User: What chemical problem does a binder face on the DUF4189 domain-containing protein from Xanthomonas?

Target: MSAPPPRPTGEWIKTWVAIVNADSTQEAWASSRMLSKEQAEDDALDQCRVAGYKGCTVTFTYRNQCVAISSPSSGATQGGIAGRADLAKAKSAAVGICKKNGGSGCSVIYSECSEPVFKKF

Starting 70-residue minibinder: VHSLFDPLFDSNGNPVSDAEMRRRLRAMSREDLDRLRVALAASLARGGMSPELTAHYEAALEIASEIARQ

Modelled complex:
């Protein structure tokens, strides 16, 4: 006779990140490990708006997956942002976007694979 | 602090040295450091910055990423 299984004390929740840009600044804003898409987007938008910028816009949102960000060697053209289940695929996709935008010397400048957050009941 | 990018510049708006940057970024919470790394990369990917500002953001991202691995 075995003991009854322990009751779960929480759950693992995939998390969201949103990226916001604004019209007249070279800054960007990002949320961190939010529990929903809306929370992630609202958090990053609020940061931008509190800073006093106009045209705060969500430009990329991703959930608990691998993301890669690329840029060209000069910065004269836009780089790429891509999310994929696999890190290598995310990197390849991001570089591909950078090249499609006309970039030379495209390379990955940031990548990560997000982990879920444990949320207690 | 009005912006996660504030540590990158002194009170006159001039880029700080890499040594000062490292000190300032080490004082950030891990959550804020992670937010800054994504934001820096997003700005670099957006482009449209002077070569000087681009290089400064690149250095900041490298330093922030080094700290995040510690």
């Amino acid at each position: 006779m075995s003991a009854p299984p322990p009751r779960p004390t929480g759950e693992w929740i995939k998390t969201w990140v949103a990226i916001v840009n604004a019209d007249s600044t070279q800054e960007a804003w990002a949320s961190s490990r939010m529990l929903s898409k809306e929370q992630a987007e609202d958090d990053a938008l609020d940061q931008c708006r509190v800073a006093g910028y106009k045209g705060c816009t969500v430009t990329f949102t991703y959930r608990n997956q691998c993301v890669a960000i690329s840029s060209p060697s000069s910065g004269a053209t836009q780089g790429g942002i891509a999310g994929r289940a696999d890190l290598a695929k995310a990197k390849s996709a991001a570089v591909g976007i950078c090249k499609k935008n006309g970039g030379s010397g495209c390379s990955v400048i940031y990548s990560e694979c997000s982990e879920p957050v444990f949320k207690k009941f | 602090v009005h912006s996660l990018f504030d540590p990158l510049f002194d009170s006159n708006g001039n880029p700080v040295s890499d040594a000062e940057m490292r000190r300032r970024l080490r004082a950030m919470s891990r959550e804020d450091l992670d937010r800054l790394r994504v934001a820096l990369a997003a700005s670099l990917a957006r482009g449209g910055m002077s070569p000087e500002l681009t290089a400064h953001y690149e250095a900041a991202l490298e330093i922030a990423s080094e700290i995040a691995r510690q």

Model: It has to cover exposed hydrophobic side chains on the target's strands, including Ile19, Ile69 and Ile109, while satisfying the polar loops beside them. The starting binder does this mainly with its second helix. All structures and outcomes here are computed, not measured, so real binding may differ.

User: I'm thinking about Ala41Tyr for the binder. Worth it?

Model: Probably not; binding is predicted to fall sharply. Ala41, on helix 2, nestles against target Ile69, Ile109 and Tyr110. With tyrosine, the binder cannot be placed reliably, which suggests there is no room for a ring.

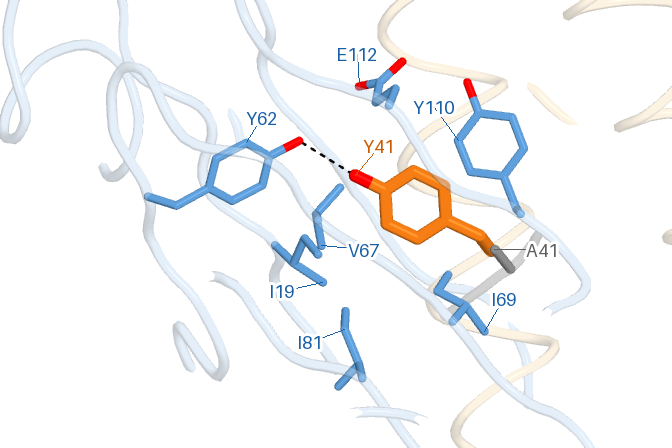
Ala41Tyr is shown near target Ile69 and Tyr110, with the old side chain gray, the new one orange and target residues blue. The close-ups each come from a single predicted structure, whose polar contacts are dashed; the text goes by what most predictions agree on, which may be fewer bonds.

User: Claim: Arg35Glu with Gly47Ser improves predicted binding. Agree or disagree?

Model: Disagree; it is predicted to bind far worse. Binder Arg35 forms a salt bridge with target Asp43, while loop residue Gly47 grazes target Gln26 and Gly75. The variant's placement is uncertain. Charge repulsion or lost loop flexibility could be responsible.

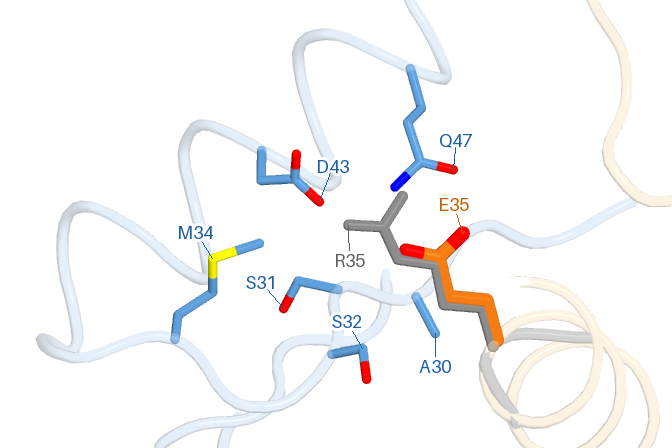
Arg35Glu is overlaid on the earlier pose near target Ser32 and Asp43.

User: Do Leu4Asp, Glu31Arg, Ala45Lys and Thr54His leave predicted affinity intact?

Model: No, computed affinity drops. In the template, the best design so far, Ala45 makes a backbone hydrogen bond with target Gly79, Glu31 rests on target Ser32, and Leu4 and Thr54 make little or no contact. No dependable complex emerges, so any cost of burying lysine is conjecture.

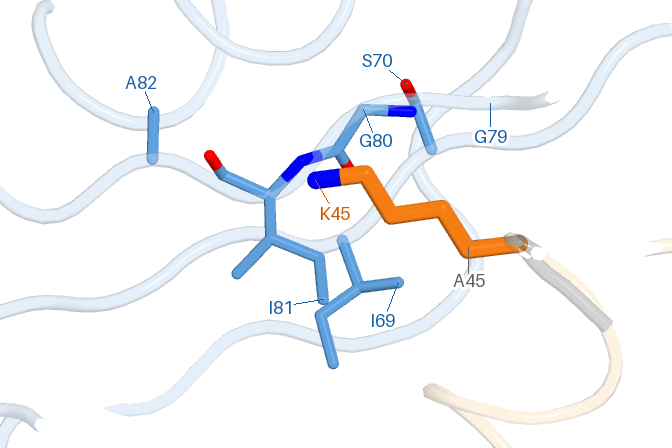
Ala45Lys is overlaid on the earlier pose near target Ile69, Gly79 and Ile81.

User: Do Glu31Leu, Ser43Gln, Leu44Tyr and Gly47Tyr make the modelled association less stable?

Model: Yes, it is expected to be less stable. Binder Ser43 hydrogen-bonds to the backbone of target Gln26 and Ala28, and binder Leu44 lies against target Ile109. Larger residues may crowd these contacts, but the variant's structure is too uncertain to tell.

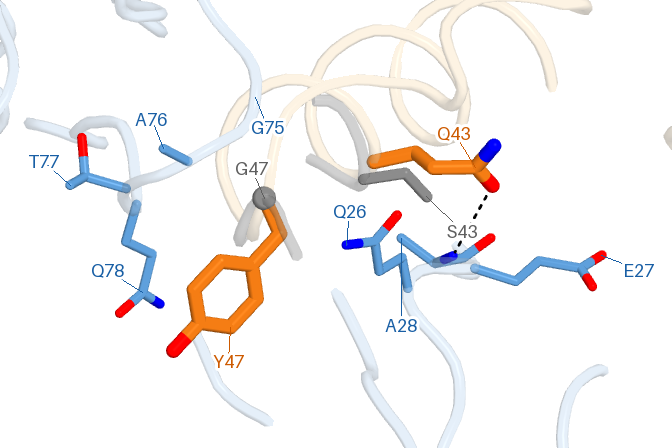
Ser43Gln and Gly47Tyr appear with target Gln26, Ala28 and Gly75.

User: Are Phe5Trp and Arg46Trp worth a round?

Model: Not for binding; no real change is expected. Binder Trp46 gives up arginine's hydrogen bond to the target Thr25 backbone, but still touches target Asn21 and reaches Ile81. Binder Trp5 adds contact with target Trp29 and a bond to the Ala28 backbone, while binder Ser3 loses its bond to target Glu27. Gains and losses may cancel, and the template stays.

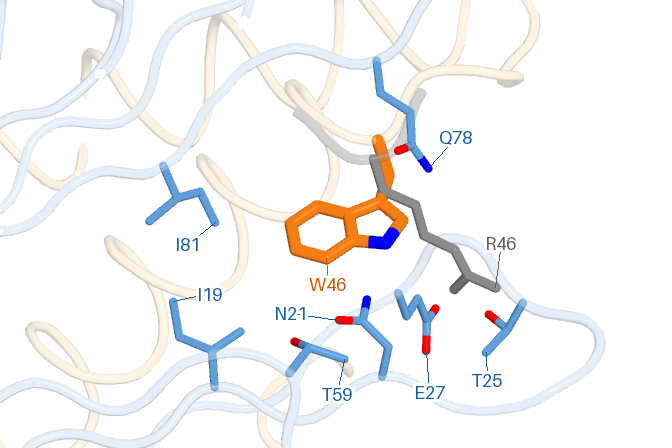
Arg46Trp appears with target Asn21, Thr25 and Ile81.

User: Claim: Val38Ile, Met49Phe, His56Asn and Ser65Asp give a better predicted binder. Agree?

Model: Disagree; it is modelled as about equal, so none is kept. Binder Ile38 covers target Ile19, Ala30 and Tyr110 just as valine does. Binder Phe49 adds contact with target Glu27, but Asn56 and Asp65 contribute little to the binder's footprint.

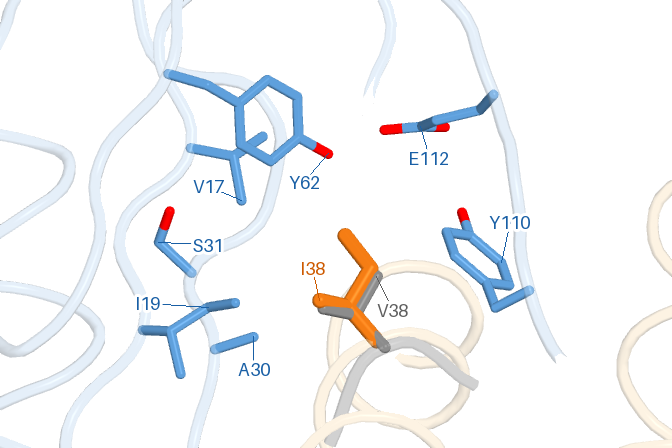
Val38Ile is shown beside target Ile19, Ala30 and Tyr110.

User: Does Glu58Arg leave computed affinity intact?

Model: No, predicted affinity actually increases, making this the new template. On helix 3, Glu58 has no lasting partner, whereas arginine hydrogen-bonds to target Ser71 and the Pro72 backbone. Its long side chain, rich in donors, plausibly anchors this helix. The gain comes despite loss of binder Arg35's salt bridge to target Asp43.

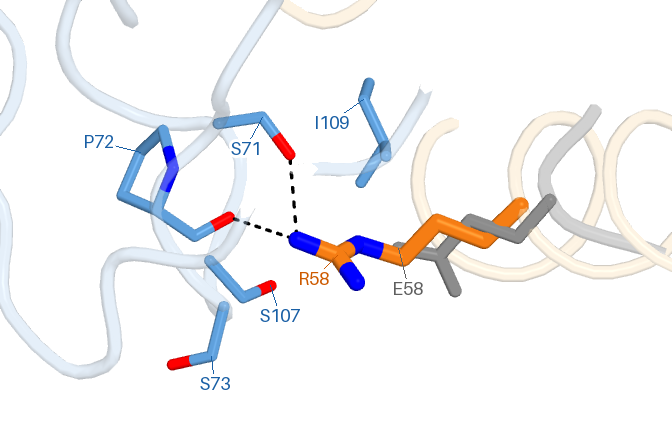
Glu58Arg appears with target Ser71 and Pro72.

User: Do Phe5Ala, Glu31Thr, Arg35His and Val38Met destabilize the modelled association?

Model: Yes, predicted stability falls greatly. Binder Ala5 and Thr31 let go of target Glu27 and Ser32, respectively. Binder Met38 trades target Ala30 for Tyr62, and binder His35 bonds to the target Ser31 backbone. The new contacts apparently fail to compensate, though no single culprit is isolated.

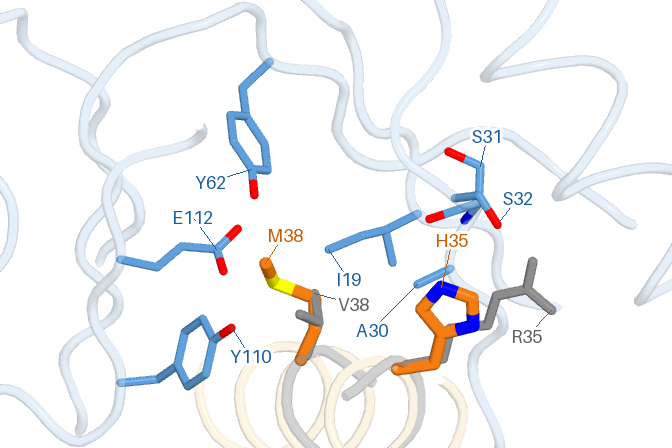
Val38Met and Arg35His appear with target Ile19, Ser31 and Tyr62.

User: I'm considering Arg46Glu with Leu53Ile. Worth it?

Model: Probably not; a large loss of binding is predicted. Binder Arg46 bonds to the target Thr25 backbone, and binder Leu53 leans on target Gln26. The variant has no trustworthy placement. Glutamate cannot donate hydrogen bonds to carbonyls and brings negative charge near target Glu27, which may contribute.

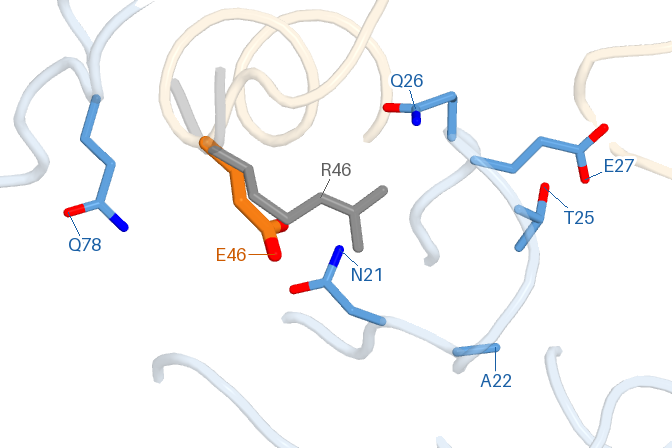
Arg46Glu is overlaid on the earlier pose near target Asn21, Thr25 and Glu27.

User: Claim: Val38Ile with Ala45Met beats the template in predicted binding. Agree or disagree?

Model: Agree, it is expected to bind better, and both substitutions carry forward. Binder Met45 keeps the backbone bond to target Gly79 and extends over Ile69, Gly80 and Ile81. Binder Ile38 adds target Val17, and salt bridges form to target Arg33 and Asp43. Fuller hydrophobic coverage is a likely reason, though neither substitution is tested alone.

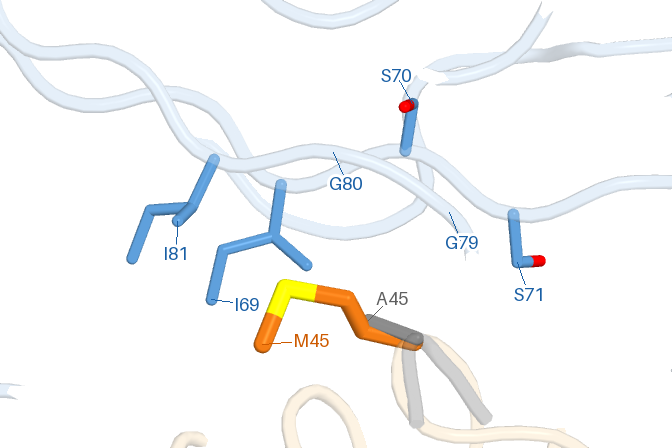
Ala45Met is shown with target Ile69, Gly79, Gly80 and Ile81.

User: Do Glu31Arg, Met49Ala, Ala59Arg and Ser65Thr leave expected affinity unchanged?

Model: No, predicted affinity rises, and all four join the template. Binder Arg31 only brushes target Met34 and Asp43, and binder Ala49 retains methionine's contact with target Gln26. Binder positions 59 and 65 still lack stable partners. These contacts do not explain the gain.

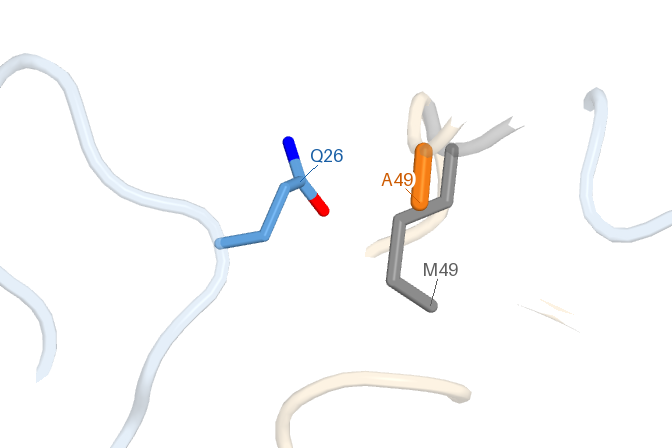
Met49Ala appears beside target Gln26.

User: Does Pro7Glu make the computed association less stable?

Model: No, predicted stability is about the same, and the template keeps proline. Neither residue at this loop position engages the target consistently, which probably explains the tolerance.

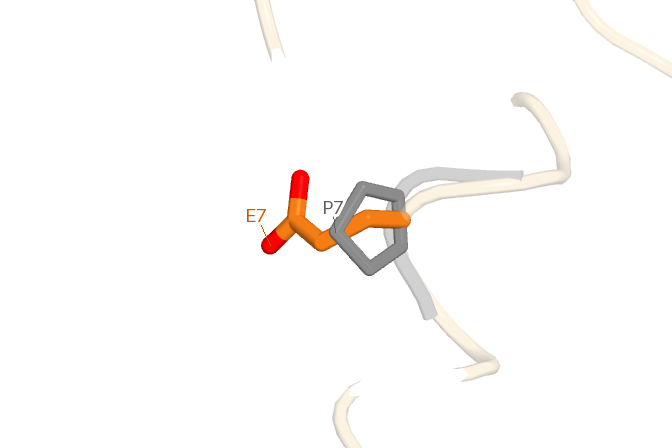
Pro7Glu is shown with no target residue close enough to draw.

User: Would Phe5Met, Ala42Gly, Arg46Glu and Leu53Phe be worthwhile?

Model: Probably not; predicted binding falls steeply. Binder Glu46 loses arginine's bonds to the backbone of target Thr25, Gln26 and Glu27. Binder Gly42 leaves target Ile19 and may loosen its own helix, while positions 5 and 53 keep their partners. Arg46Glu again accompanies a large drop, though never on its own.

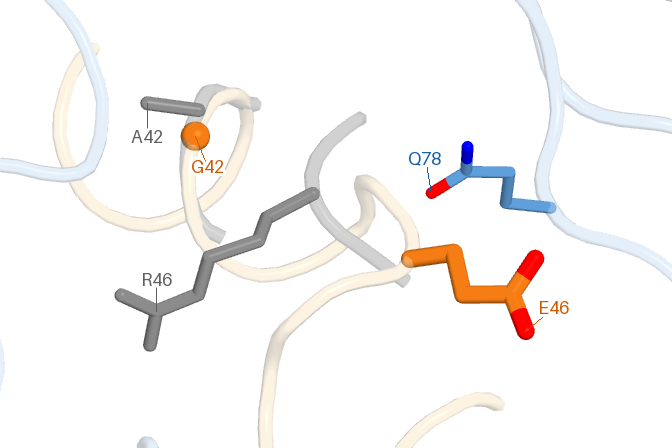
Arg46Glu and Ala42Gly appear near target Gln78, with the old binder overlaid on the new pose.

User: Claim: Leu4Phe, Asp34Glu, Arg35Lys and Arg46Phe improve modelled binding. Agree?

Model: Disagree; binding is predicted to weaken. Binder Phe46 touches target Asn21 and Thr59 but loses arginine's backbone partners. Binder Lys35 drops the salt bridge to target Asp43, while binder Glu34 pairs with target Arg33 but approaches the like-charged Glu112. Poorer polar matching may be the cause.

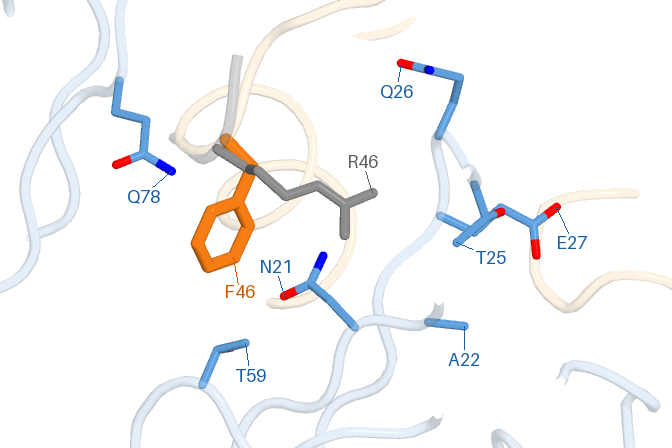
Arg46Phe is shown with target Asn21, Thr25 and Thr59.

User: Is predicted affinity intact after Phe5Gly, Ala49Tyr, Arg58Gln and Leu61Trp?

Model: No, computed affinity drops. Binder Gln58 loses the bonds to target Ser71 and Pro72, and binder Gly5 no longer reaches target Glu27. Binder Tyr49 gains bonds to the target Gln26 and Glu27 backbone, and binder Trp61 adds target Tyr110, seemingly not enough. This fits the earlier benefit of Arg58.

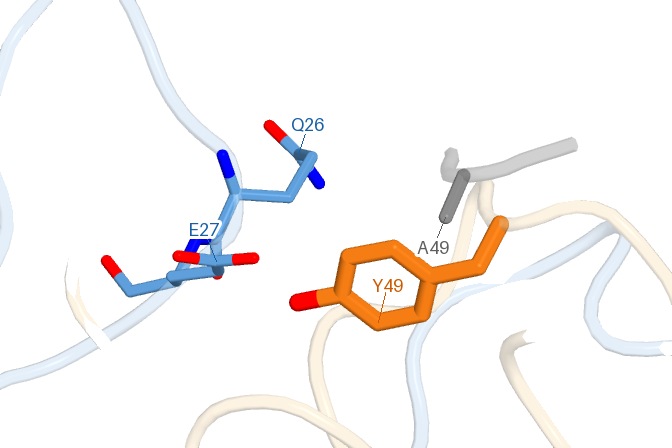
Ala49Tyr appears with target Gln26 and Glu27.

User: Do Asp34Tyr and Met45Leu make the modelled association less stable?

Model: No, it is predicted to become more stable, and both enter the template. Binder Asp34 only skims target Ser32 and Arg33, whereas tyrosine lies against both, reaches target Val17 and hydrogen-bonds to target Glu112. Binder Leu45 preserves methionine's contacts. That points toward the ring and its hydroxyl, although this round cannot separate the two substitutions.

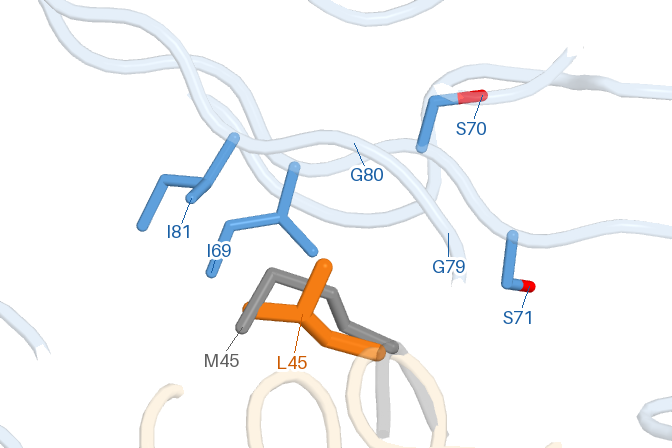
Met45Leu is shown with target Ile69, Gly79, Gly80 and Ile81.

User: I'm thinking about Phe5Tyr. Worth it?

Model: Not for binding; little change is expected, so phenylalanine stays. Tyrosine still rests on target Glu27 and adds a bond to the Ala28 backbone, while binder Ala42 loses touch with target Ile19. The new bond may merely replace one to water.

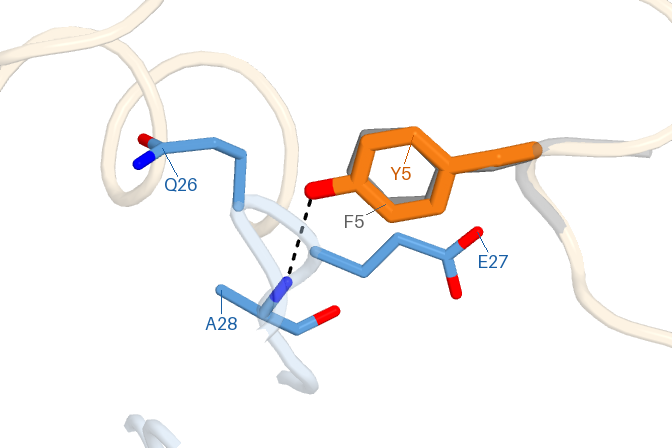
Phe5Tyr appears with target Gln26, Glu27 and Ala28.

User: Which design comes out best overall?

Model: The one carrying Glu31Arg, Asp34Tyr, Val38Ile, Ala45Leu, Met49Ala, Glu58Arg, Ala59Arg and Ser65Thr. It is predicted to bind far better than the start, with a confidently modelled interface.

Final sequence: VHSLFDPLFDSNGNPVSDAEMRRRLRAMSRRDLYRLRIALAASLLRGGASPELTAHYRRALEIATEIARQ

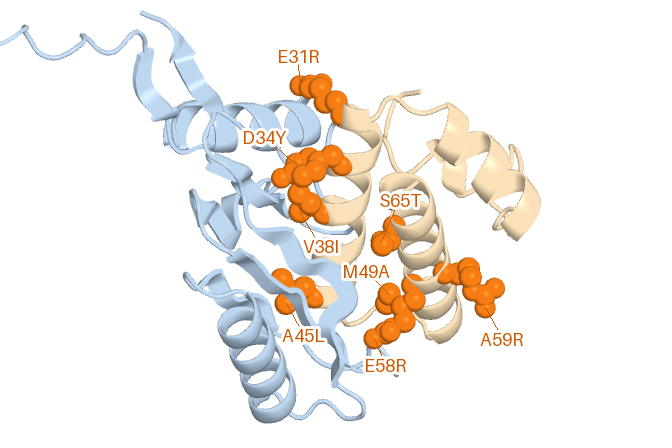
The final complex shows the target in pale blue and the binder in pale orange, with side chains changed from the start as orange spheres.

User: So what does this target want from a binder?

Model: The predictions favor a second helix that is small where the fit is close and bulkier where there is room. That means alanine at binder positions 41 and 42, valine or isoleucine at 38 over target Ile19, and leucine or methionine at 45 against target Ile69 and Ile81.

Around that core, they favor hydrogen-bond donors: binder Tyr34 toward target Glu112, Arg46 toward the target backbone around Thr25, and Arg58 toward target Ser71 and Pro72. Only Arg58 has its benefit shown in isolation.

They disfavor tyrosine at binder position 41 and, less certainly because other substitutions come along, glutamate at 35 or 46, lysine at 45 and glycine at 42. Tryptophan at 46 is tolerated alongside Trp5, but extra contacts alone do not guarantee stronger predicted binding.